Q: The target is a DUF1090 family protein from Pseudomonas: MKRTALFFAAAVLASPAFAADDLCTVKMQQLDDNTNAMETLGSPLKEQVEEHKMMAEKARSAGNSEDCATHATKALELLMKTDSQVN

The starting antibody Fv, numbered sequentially along each chain, is: VH: DVQLQESGPGLVKPSQSLSLTCSVTGYSITGGAYWSWIRQFPGNKLEWMGYISFKGETAFNPSLKSRFSITRDTSKNQFFLKLNSVTTEDTATYYCTRMHIIMGAMDFWGQGTSVTVSS VL: DIQLTQTTSSLSASLGDRVTISCRASQDIKYRLNWYQQKPDGTVKLLIYYAFTLQSGVPSRFTASGSGRDYSLAISNLEQEDIATYFCQQFNSLPLTFGGGTKLEIK

Folding the sequences together gives this model.
């Protein structure tokens, strides 16, 4: 999919694909570190964060590291926007 | 617009106690963060001393051997350090910080206050 | 305790250069590493948190990389304002620990 297109278009330029793999891993780990914060969110923010996390996991399973990193980053941005309290 | 400001004596005699105050503006200390004390020795080495959480729970660096405590006054939006039985090895610049839970990082630092332990 | 080693304690470079500052942990810290800048006047600010994420307001010429035990901060297109000491810090386990710092000077 996108990974195949990146390989085809820029096989020598593996930096973006490698960077996206690392970023996906890190952002997903950061979400996992903060499960308690996600569980305490109110609606509709909780559903938005959960949707982005689910889409990130789906993209990771499909080998689409760029979409994984994008959705995981969005989930984290939403999580940090609450006041943001992690009580 | 979160700001932290350290205050307290700049000179303390050996064997006495060091007390410092961190005054926080722009964010409640009960508002979902950890509040830390960091010190920097001559020669630039940084040492995390401990934190107090937004719920009042504490954790301390074992290197301080029970000499160290952190307390807070939520009505004044302040937290405090107390370091007992100081020696010249406790001479340092002391910083207070906010540790953002989700970042896992100290995203706001005070200006630092210099403390000298000397006779 | 997890020790962080910044083997280069002082670094001298020219305006416009790219420099890399290394930080090695005594064990795997699983990306739980932050970078701070301390200006000569003693003020400290967060540059990068959780291995790679740039703090708001930090120029994009600051970047980071690494995994496991080995992490790096890169500063491209050096500017005069980059004169500072740079510290890595881990939060994988307590006590929180800092690297020894790398002082950057610009000739």
């Amino acid at each position: 999919m996108k990974r195949t297109a990146l390989f085809f278009a820029a096989a020598v330029l593996a930096s973006p694909a490698f960077a996206a793999d690392d970023l996906c891993t890190v952002k997903m780990q950061q979400l996992d570190d903060n499960t308690n914060a996600m569980e305490t969110l109110g609606s509709p923010l909780k559903e938005q964060v959960e949707e982005h996390k689910m889409m990130a996991e789906k993209a990771r399973s499909a080998g689409n590291s760029e979409d994984c990193a994008t959705h995981a980053t969005k989930a984290l941005e939403l999580l940090m926007k609450t006041d943001s309290q992690v009580n | 617009d979160v700001q932290l400001q350290e205050s307290g004596p700049g000179l303390v005699k050996p064997s006495q106690s060091l007390s410092l105050t961190c005054s926080v503006t722009g964010y409640s200390i009960t508002g979902g963060a950890y509040w830390s004390w960091i010190r920097q020795f001559p020669g630039n080495k940084l040492e995390w001393m401990g934190y107090i959480s937004f719920k009042g729970e504490t954790a301390f660096n074992p290197s301080l051997k029970s000499r160290f405590s952190i307390t807070r006054d939520t009505s004044k939006n302040q937290f405090f350090l107390k370091l007992n039985s100081v020696t010249t090895e406790d001479t340092a610049t002391y910083y207070c910080t906010r540790m953002h839970i989700i970042m896992g990082a100290m995203d706001f630092w005070g200006q630092g206050t210099s403390v000298t332990v000397s006779s | 305790d997890i020790q962080l080693t910044q083997t280069t304690s002082s670094l001298s470079a020219s305006l416009g250069d790219r420099v890399t500052i290394s930080c090695r942990a005594s064990q795997d810290i699983k990306y739980r590493l932050n970078w701070y800048q301390q200006k000569p006047d003693g003020t400290v600010k967060l540059l990068i948190y959780y291995a790679f994420t740039l703090q708001s307001g930090v120029p994009s010429r600051f970047t980071a990389s690494g995994s496991g035990r080995d992490y790096s901060l890169a500063i491209s297109n050096l500017e005069q304002e980059d004169i500072a000491t740079y510290f890595c810090q881990q939060f994988n386990s307590l006590p929180l620990t800092f690297g020894g710092g790398t002082k950057l000077e610009i000739k």

A: All structures and outcomes here are model predictions, so experiments might show something different.

Q: The first mutant is H:p.Tyr27Ser + H:p.Ile102Val + L:p.Arg32Lys + L:p.Phe52Asn. Where does it stand against the starting baseline?

A: Heavy-chain H:Tyr27 grazes Asp83 and Gln85 (unprefixed residues are the target's). H:Ile102, in CDR-H3, lies against Asn34, Leu79 and Met80, its backbone hydrogen-bonding to Gln30. Light-chain L:Arg32 forms a salt bridge with Asp33, and L:Phe52 rests on Asp22 and Val26.

The mutant is predicted to fall far behind, with no reliable placement. Lysine keeps the charge but may miss arginine's geometry, though no mutation is isolated.

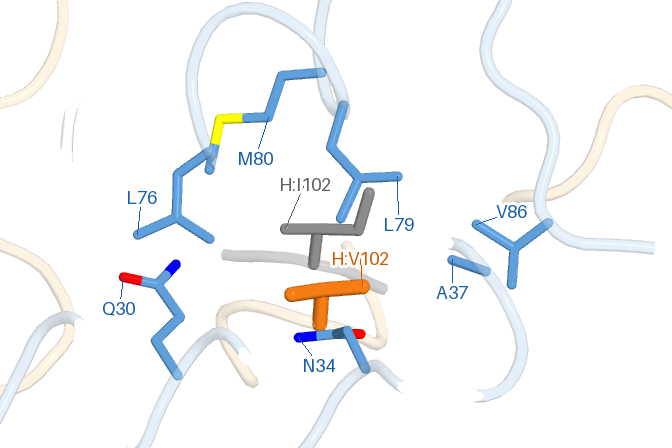
H:p.Ile102Val overlaid on the baseline pose near Asn34, Leu79 and Met80, with the old side chain gray, the new orange and target residues blue. In every panel, a dashed line is a polar contact in that particular model; the text goes by what most predictions agree on, which may be fewer bonds.

Q: In H:p.Ile101Gln + H:p.Ile102Val, the second mutation returns, and H:Ile101 only brushes Asn34. Is it predicted to be a stronger binder or a weaker one?

A: Stronger, by prediction, and it becomes the baseline. H:Val102 keeps isoleucine's contacts and adds a backbone hydrogen bond to Asn34, while H:Gln101 skims Asn34 and Ala37. The smaller valine may let the loop settle closer, though glutamine could share the credit.

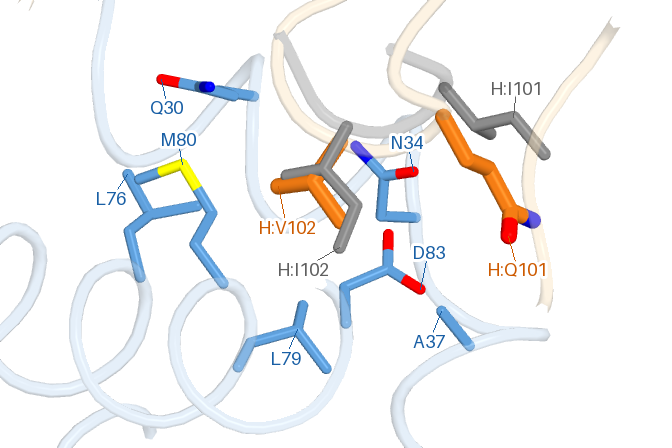
H:p.Ile101Gln + H:p.Ile102Val near Gln30, Asn34 and Ala37.

Q: Is H:p.Gly26Ile + H:p.Gln101Tyr + H:p.Met103Ser + L:p.Tyr50Leu predicted to strengthen or weaken binding?

A: H:Gly26 has no steady contact, H:Gln101 has its light ones, and H:Met103 leans on Met80. L:Tyr50, in CDR-L2, covers Val26, Gln29, Gln30 and Asp33, hydrogen-bonding to Gln29 and Asp33.

It is predicted to weaken binding greatly, leaving no dependable pose. Leucine cannot make tyrosine's hydrogen bonds, and serine offers Met80 little, so either could contribute.

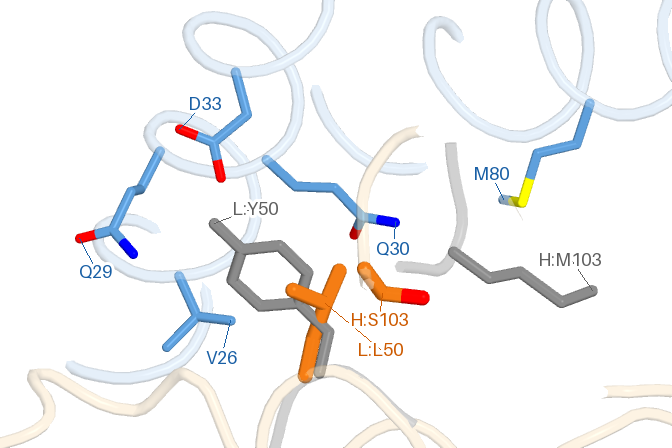
L:p.Tyr50Leu and H:p.Met103Ser overlaid on the baseline pose near Gln29, Asp33 and Met80.

Q: H:p.Lys55Ser + H:p.Ala59Lys + L:p.Ala51Val changes CDR-H2 and CDR-L2 residues that lack steady target contact. Might it be expected to bind more poorly?

A: Yes, poorer binding is expected. The new residues make no steady contact either, so the interface does not explain the decline.

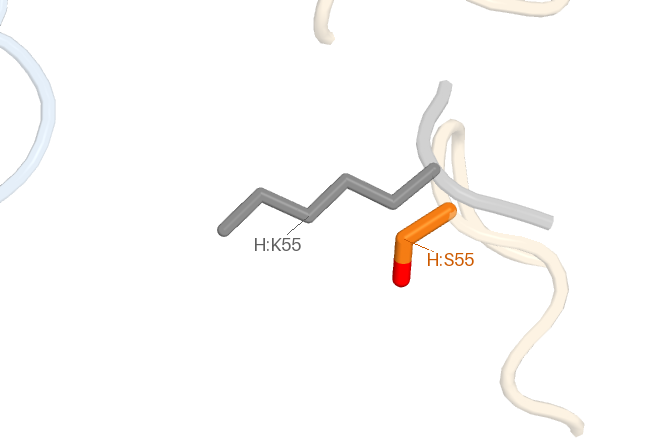
H:p.Lys55Ser, with no target residue close enough to draw.

Q: H:p.Gly32Asn + L:p.Arg32Ser + L:p.Tyr50Asn alters a glycine grazing Asp83 and both light-chain partners of Asp33. Does the modelled binder become less sticky?

A: Yes, far less in the model, which finds no convincing pose. Serine has no charge and asparagine is much shorter than tyrosine, so Asp33 probably goes unpaired.

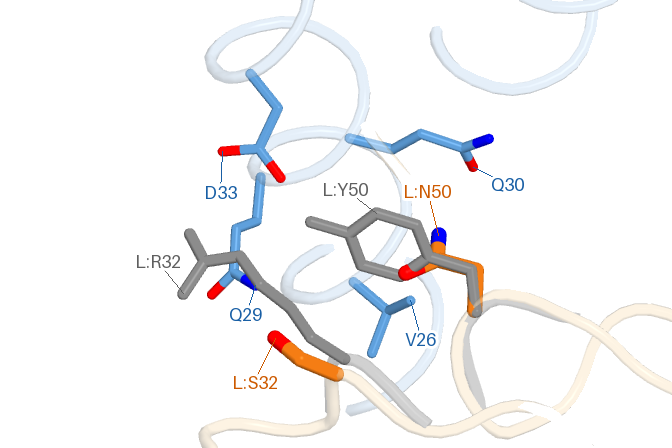
L:p.Tyr50Asn and L:p.Arg32Ser overlaid on the baseline pose near Gln29 and Asp33.

Q: How does H:p.Tyr27Gln + L:p.Arg32Phe + L:p.Phe52His affect the computed thermodynamic favourability of binding?

A: In this baseline H:Tyr27 rests on Ser84, L:Arg32 pairs with Asp33, and L:Phe52 meets Val26. Predicted favourability drops sharply, and the pose is uncertain. One plausible cause is putting a nonpolar ring where a carboxylate had a positive partner.

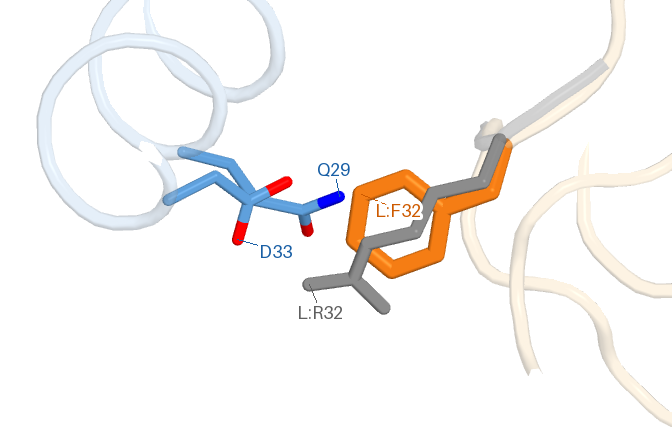
L:p.Arg32Phe overlaid on the baseline pose near Gln29 and Asp33.

Q: Where does H:p.His100Gly + H:p.Gln101Asn + H:p.Met103Phe + L:p.Phe52Ala stand against the baseline?

A: H:His100 sits against Met80 and Asp83, H:Gln101 skims Asn34 and Ala37, H:Met103 meets Met80, and L:Phe52 meets Val26. The prediction puts it far behind, without a trustworthy placement. Glycine removes a contacting side chain and may loosen CDR-H3, while rigid phenylalanine may fit Met80 less readily.

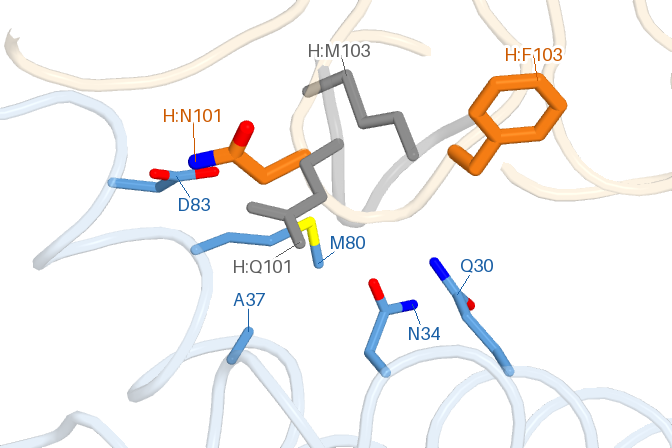
H:p.Gln101Asn and H:p.Met103Phe overlaid on the baseline pose near Asn34 and Met80.

Q: Is H:p.Gly26Tyr + H:p.Tyr27Ser + L:p.Tyr31Leu + L:p.Tyr49Phe modelled as a stronger or weaker binder?

A: H:Gly26 has no steady partner, while H:Tyr27 touches Ser84, L:Tyr31 touches Val26, and framework L:Tyr49 touches Met80. The mutant is computed to be much weaker, with no settled pose. Lost aromatic surface or a strained CDR-H1 backbone might be responsible.

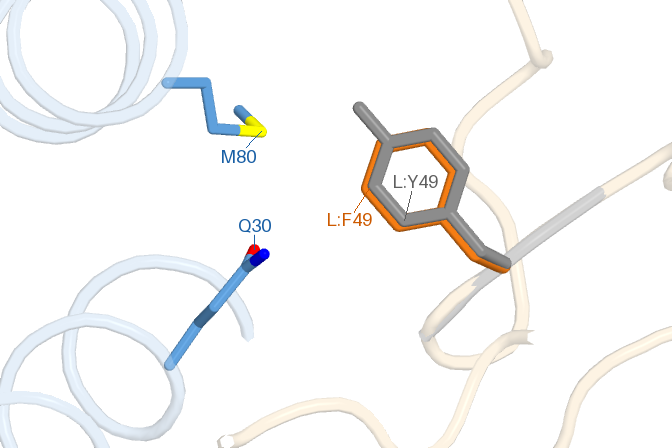
L:p.Tyr49Phe overlaid on the baseline pose near Gln30 and Met80.

Q: L:p.Arg32Ser + L:p.Tyr50Ile changes only the salt-bridging arginine and hydrogen-bonding tyrosine at Asp33. Does it strengthen or weaken predicted binding?

A: It is predicted to weaken it severely, and no credible pose emerges. This narrows the damage to that pair, probably because neither replacement can satisfy the aspartate.

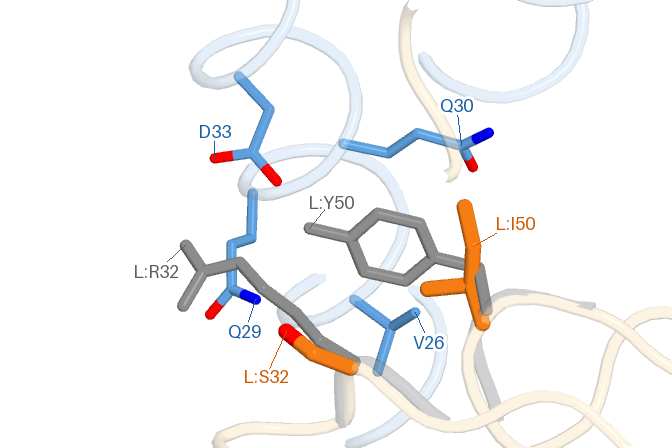
L:p.Tyr50Ile + L:p.Arg32Ser overlaid on the baseline pose near Gln30 and Asp33.

Q: H:p.Tyr27His + H:p.Val102Ile + L:p.Tyr31Phe changes the contacts with Ser84, the Gln30/Asn34/Leu79/Met80 patch and Val26, respectively. Is it expected to bind more poorly?

A: Yes, far poorer binding is expected, and the pose shifts. H:Ile102 meets Ala37 and Leu79 without the backbone hydrogen bonds, H:His27 grazes Asp83 and Asn87, and L:Phe31 meets Val26 and Gln30. Extra bulk may displace CDR-H3, but the starting design accommodates isoleucine, so context probably matters.

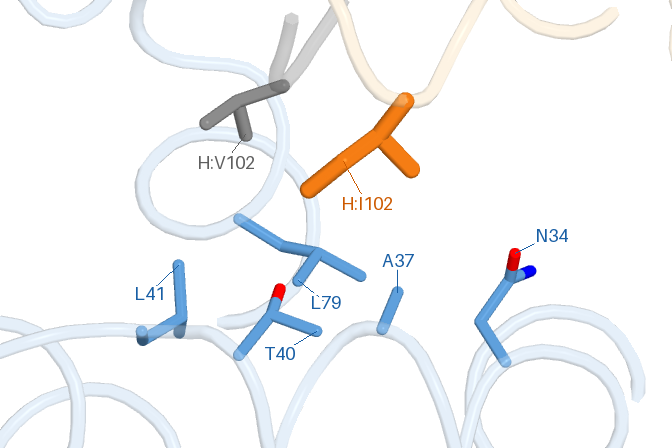
H:p.Val102Ile near Ala37 and Leu79, with the old binder overlaid on the new pose.

Q: With H:p.Tyr27Asp + H:p.Gln101Val + L:p.Tyr50Lys + L:p.Thr53Val, is the binder predicted to become less sticky?

A: Besides the contacts already described for the first three, L:Thr53 hydrogen-bonds to Lys27. The model makes it much less sticky and cannot place it reliably. Valine lacks threonine's hydroxyl, and lysine, although opposite in charge to Asp33, lacks tyrosine's broad face. Both losses may matter.

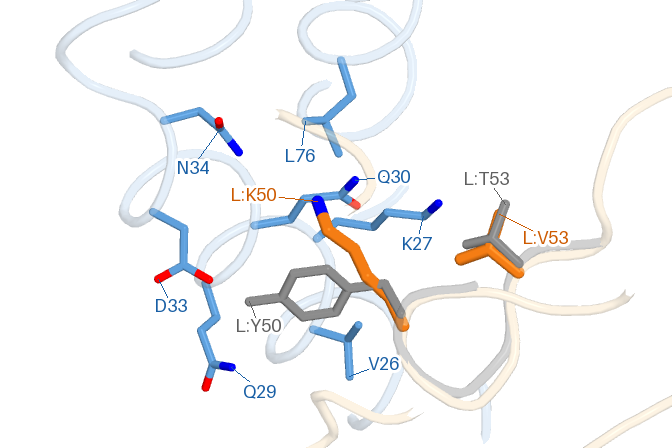
L:p.Tyr50Lys and L:p.Thr53Val overlaid on the baseline pose near Lys27 and Asp33.

Q: H:p.Val102Pro + L:p.Thr53Ala alters residues that hydrogen-bond to Gln30 and Asn34, and to Lys27. What happens to the predicted favourability of binding?

A: It is computed to fall steeply, with no clear pose. Proline has no backbone NH and restricts the loop, while alanine has no hydroxyl, so both polar attachments may suffer.

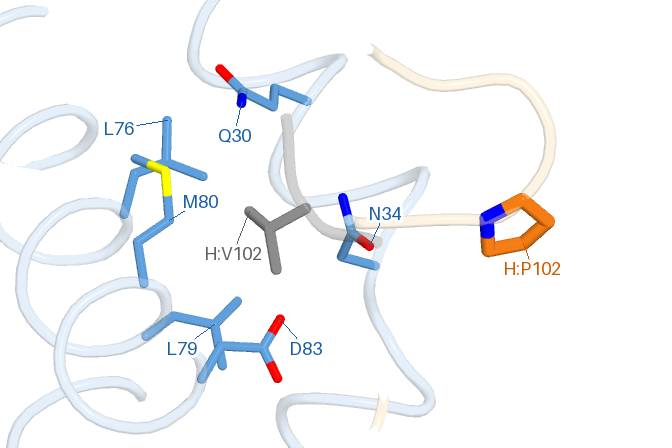
H:p.Val102Pro overlaid on the baseline pose near Gln30 and Asn34.

Q: Where does H:p.Ser28His + L:p.Tyr50Phe + L:p.Thr53Tyr stand?

A: H:Ser28 touches and hydrogen-bonds to Asn87, L:Tyr50 bonds to Gln29 and Asp33, and L:Thr53 to Lys27. It is predicted far behind the baseline, its placement unresolved. Phenylalanine keeps the ring but drops the hydroxyl, which may be costly, though the two enlarged side chains could also crowd the interface.

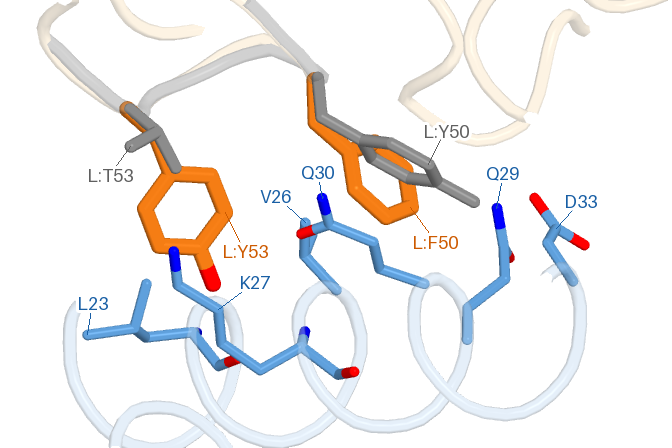
L:p.Tyr50Phe and L:p.Thr53Tyr overlaid on the baseline pose near Lys27, Gln29 and Asp33.

Q: In H:p.Gly32Arg + H:p.Phe54Tyr + H:p.Met99Arg, the glycine grazes Asp83 and the others lack steady contact. Is predicted binding stronger or weaker?

A: Stronger, as modelled, making it the new baseline. H:Arg32 hydrogen-bonds to Thr40, H:Tyr54 brushes Asn36, and H:Arg99 has no steady partner. L:Tyr31 gains Thr25 and L:Phe52 gains Asp22, while L:Lys30 and L:Tyr50 lose hydrogen bonds to Gln29 and L:Tyr49 leaves Met80. Longer polar reach along the helix may outweigh those losses.

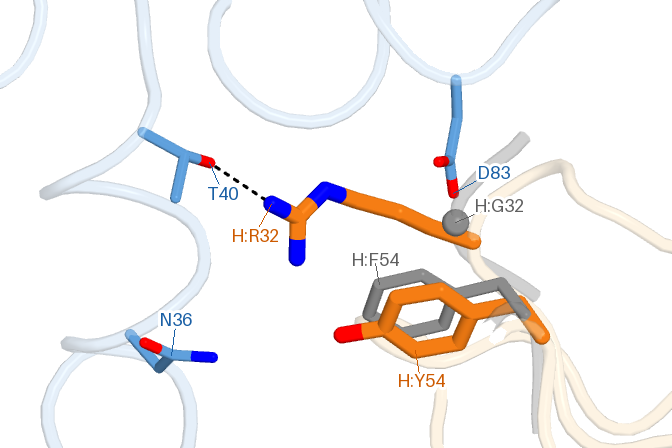
H:p.Gly32Arg and H:p.Phe54Tyr near Asn36, Thr40 and Asp83.

Q: Of the residues changed in H:p.Ala59Lys + L:p.Ala51Val + L:p.Phe52Asn + L:p.Leu94Lys, only the phenylalanine has steady contacts, with Asp22 and Val26. Is computed binding strengthened or weakened?

A: It is predicted to be strengthened, and all four carry forward. L:Asn52 just reaches Leu23 and Val26, and the others still lack steady contact. L:Tyr31 gains Gln29, while H:Tyr27 loses a contact with Gln85. This does not clearly explain the gain. Three of these mutations appear in earlier losing mutants, so a loss need not condemn each component.

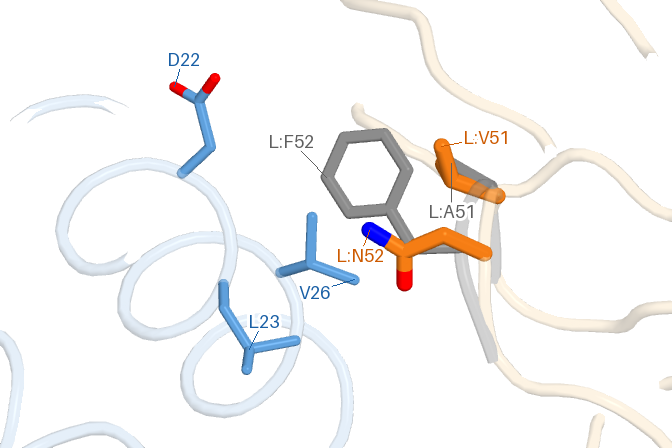
L:p.Phe52Asn and L:p.Ala51Val near Asp22, Leu23 and Val26.

Q: Might H:p.His100Ser + H:p.Ala105Pro + L:p.Asn52Ser + L:p.Lys94Asn be expected to bind more poorly?

A: H:His100 now touches and hydrogen-bonds to Asp83, L:Asn52 skims Leu23 and Val26, and the others have no steady partner. Much poorer binding is expected.

None of the replacements holds a contact, and the pose moves. H:Arg32 forms a salt bridge and H:Gln101 a hydrogen bond with Asp83, and H:Met103 meets Asp33, but H:Val102 loses its Gln30 bond and Leu79 contact. The new pairings apparently cannot offset a dislodged CDR-H3.

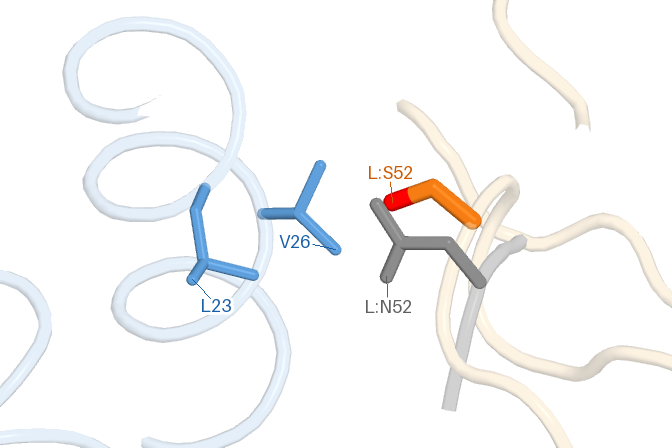
L:p.Asn52Ser near Leu23 and Val26.

Q: With H:p.Arg32Leu + L:p.Tyr50Trp, does the modelled binder become less sticky?

A: Here H:Arg32 only grazes Asn36, Ala37, Thr40 and Asp83, while L:Tyr50 rests on Gln30 and hydrogen-bonds to Asp33. The mutant is predicted to be far less sticky. H:Leu32 lies against Asp83, and L:Trp50 covers Val26, Gln29, Gln30 and Asp33 without the hydrogen bond. Added nonpolar contact seems a poor trade beside these carboxylates.

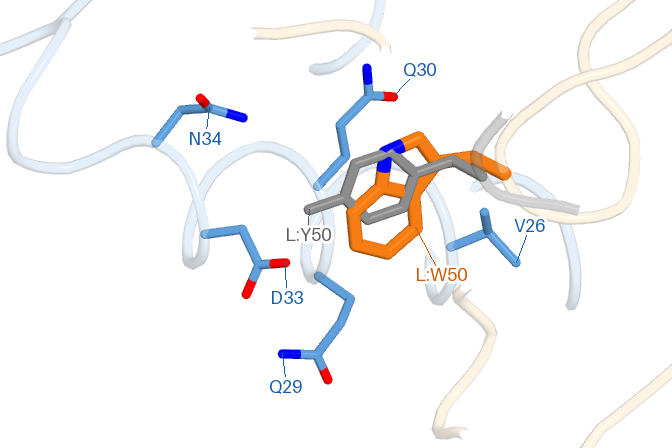
L:p.Tyr50Trp near Val26, Gln29, Gln30 and Asp33.

Q: Which design is best overall?

A: The baseline carrying H:p.Gly32Arg + H:p.Phe54Tyr + H:p.Ala59Lys + H:p.Met99Arg + H:p.Ile101Gln + H:p.Ile102Val + L:p.Ala51Val + L:p.Phe52Asn + L:p.Leu94Lys. It is predicted to bind far better than the start, with a confidently modelled interface. Its sequence is: VH: DVQLQESGPGLVKPSQSLSLTCSVTGYSITGRAYWSWIRQFPGNKLEWMGYISYKGETKFNPSLKSRFSITRDTSKNQFFLKLNSVTTEDTATYYCTRRHQVMGAMDFWGQGTSVTVSS VL: DIQLTQTTSSLSASLGDRVTISCRASQDIKYRLNWYQQKPDGTVKLLIYYVNTLQSGVPSRFTASGSGRDYSLAISNLEQEDIATYFCQQFNSKPLTFGGGTKLEIK

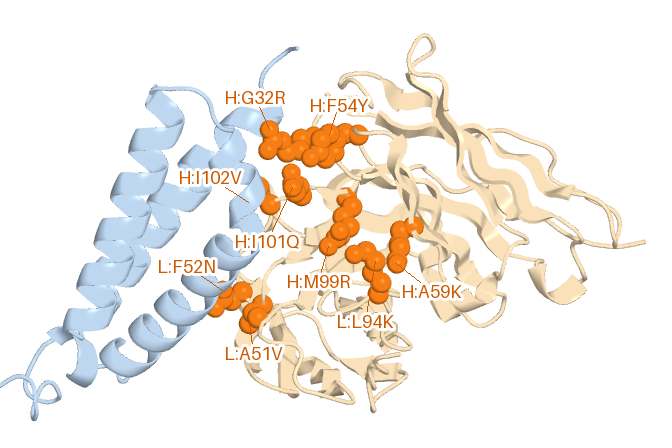
The final complex, target pale blue and binder pale orange, with side chains that differ from the start as orange spheres.

Q: What does this target want from a binder?

A: The predictions favor polar anchors around a compact hydrophobic contact on its helices. Asp33 takes a salt bridge from L:Arg32 and a hydrogen bond from L:Tyr50. H:Val102 fits against Leu79 and Met80, its backbone bonding to Gln30 and Asn34. H:His100 bonds to Asp83, and the small, hydroxyl-bearing L:Thr53 to Lys27. Aromatic L:Tyr31 covers Thr25, Val26 and Gln29, and L:Tyr49 again meets Met80.

They disfavor stripping Asp33 of its partners, putting proline at H:102, shrinking H:His100, or trading hydrogen bonds for bulk. Outlying positions such as H:32, H:54 and L:52 leave room for polar side chains. Since every mutant combines mutations, these preferences remain inferences.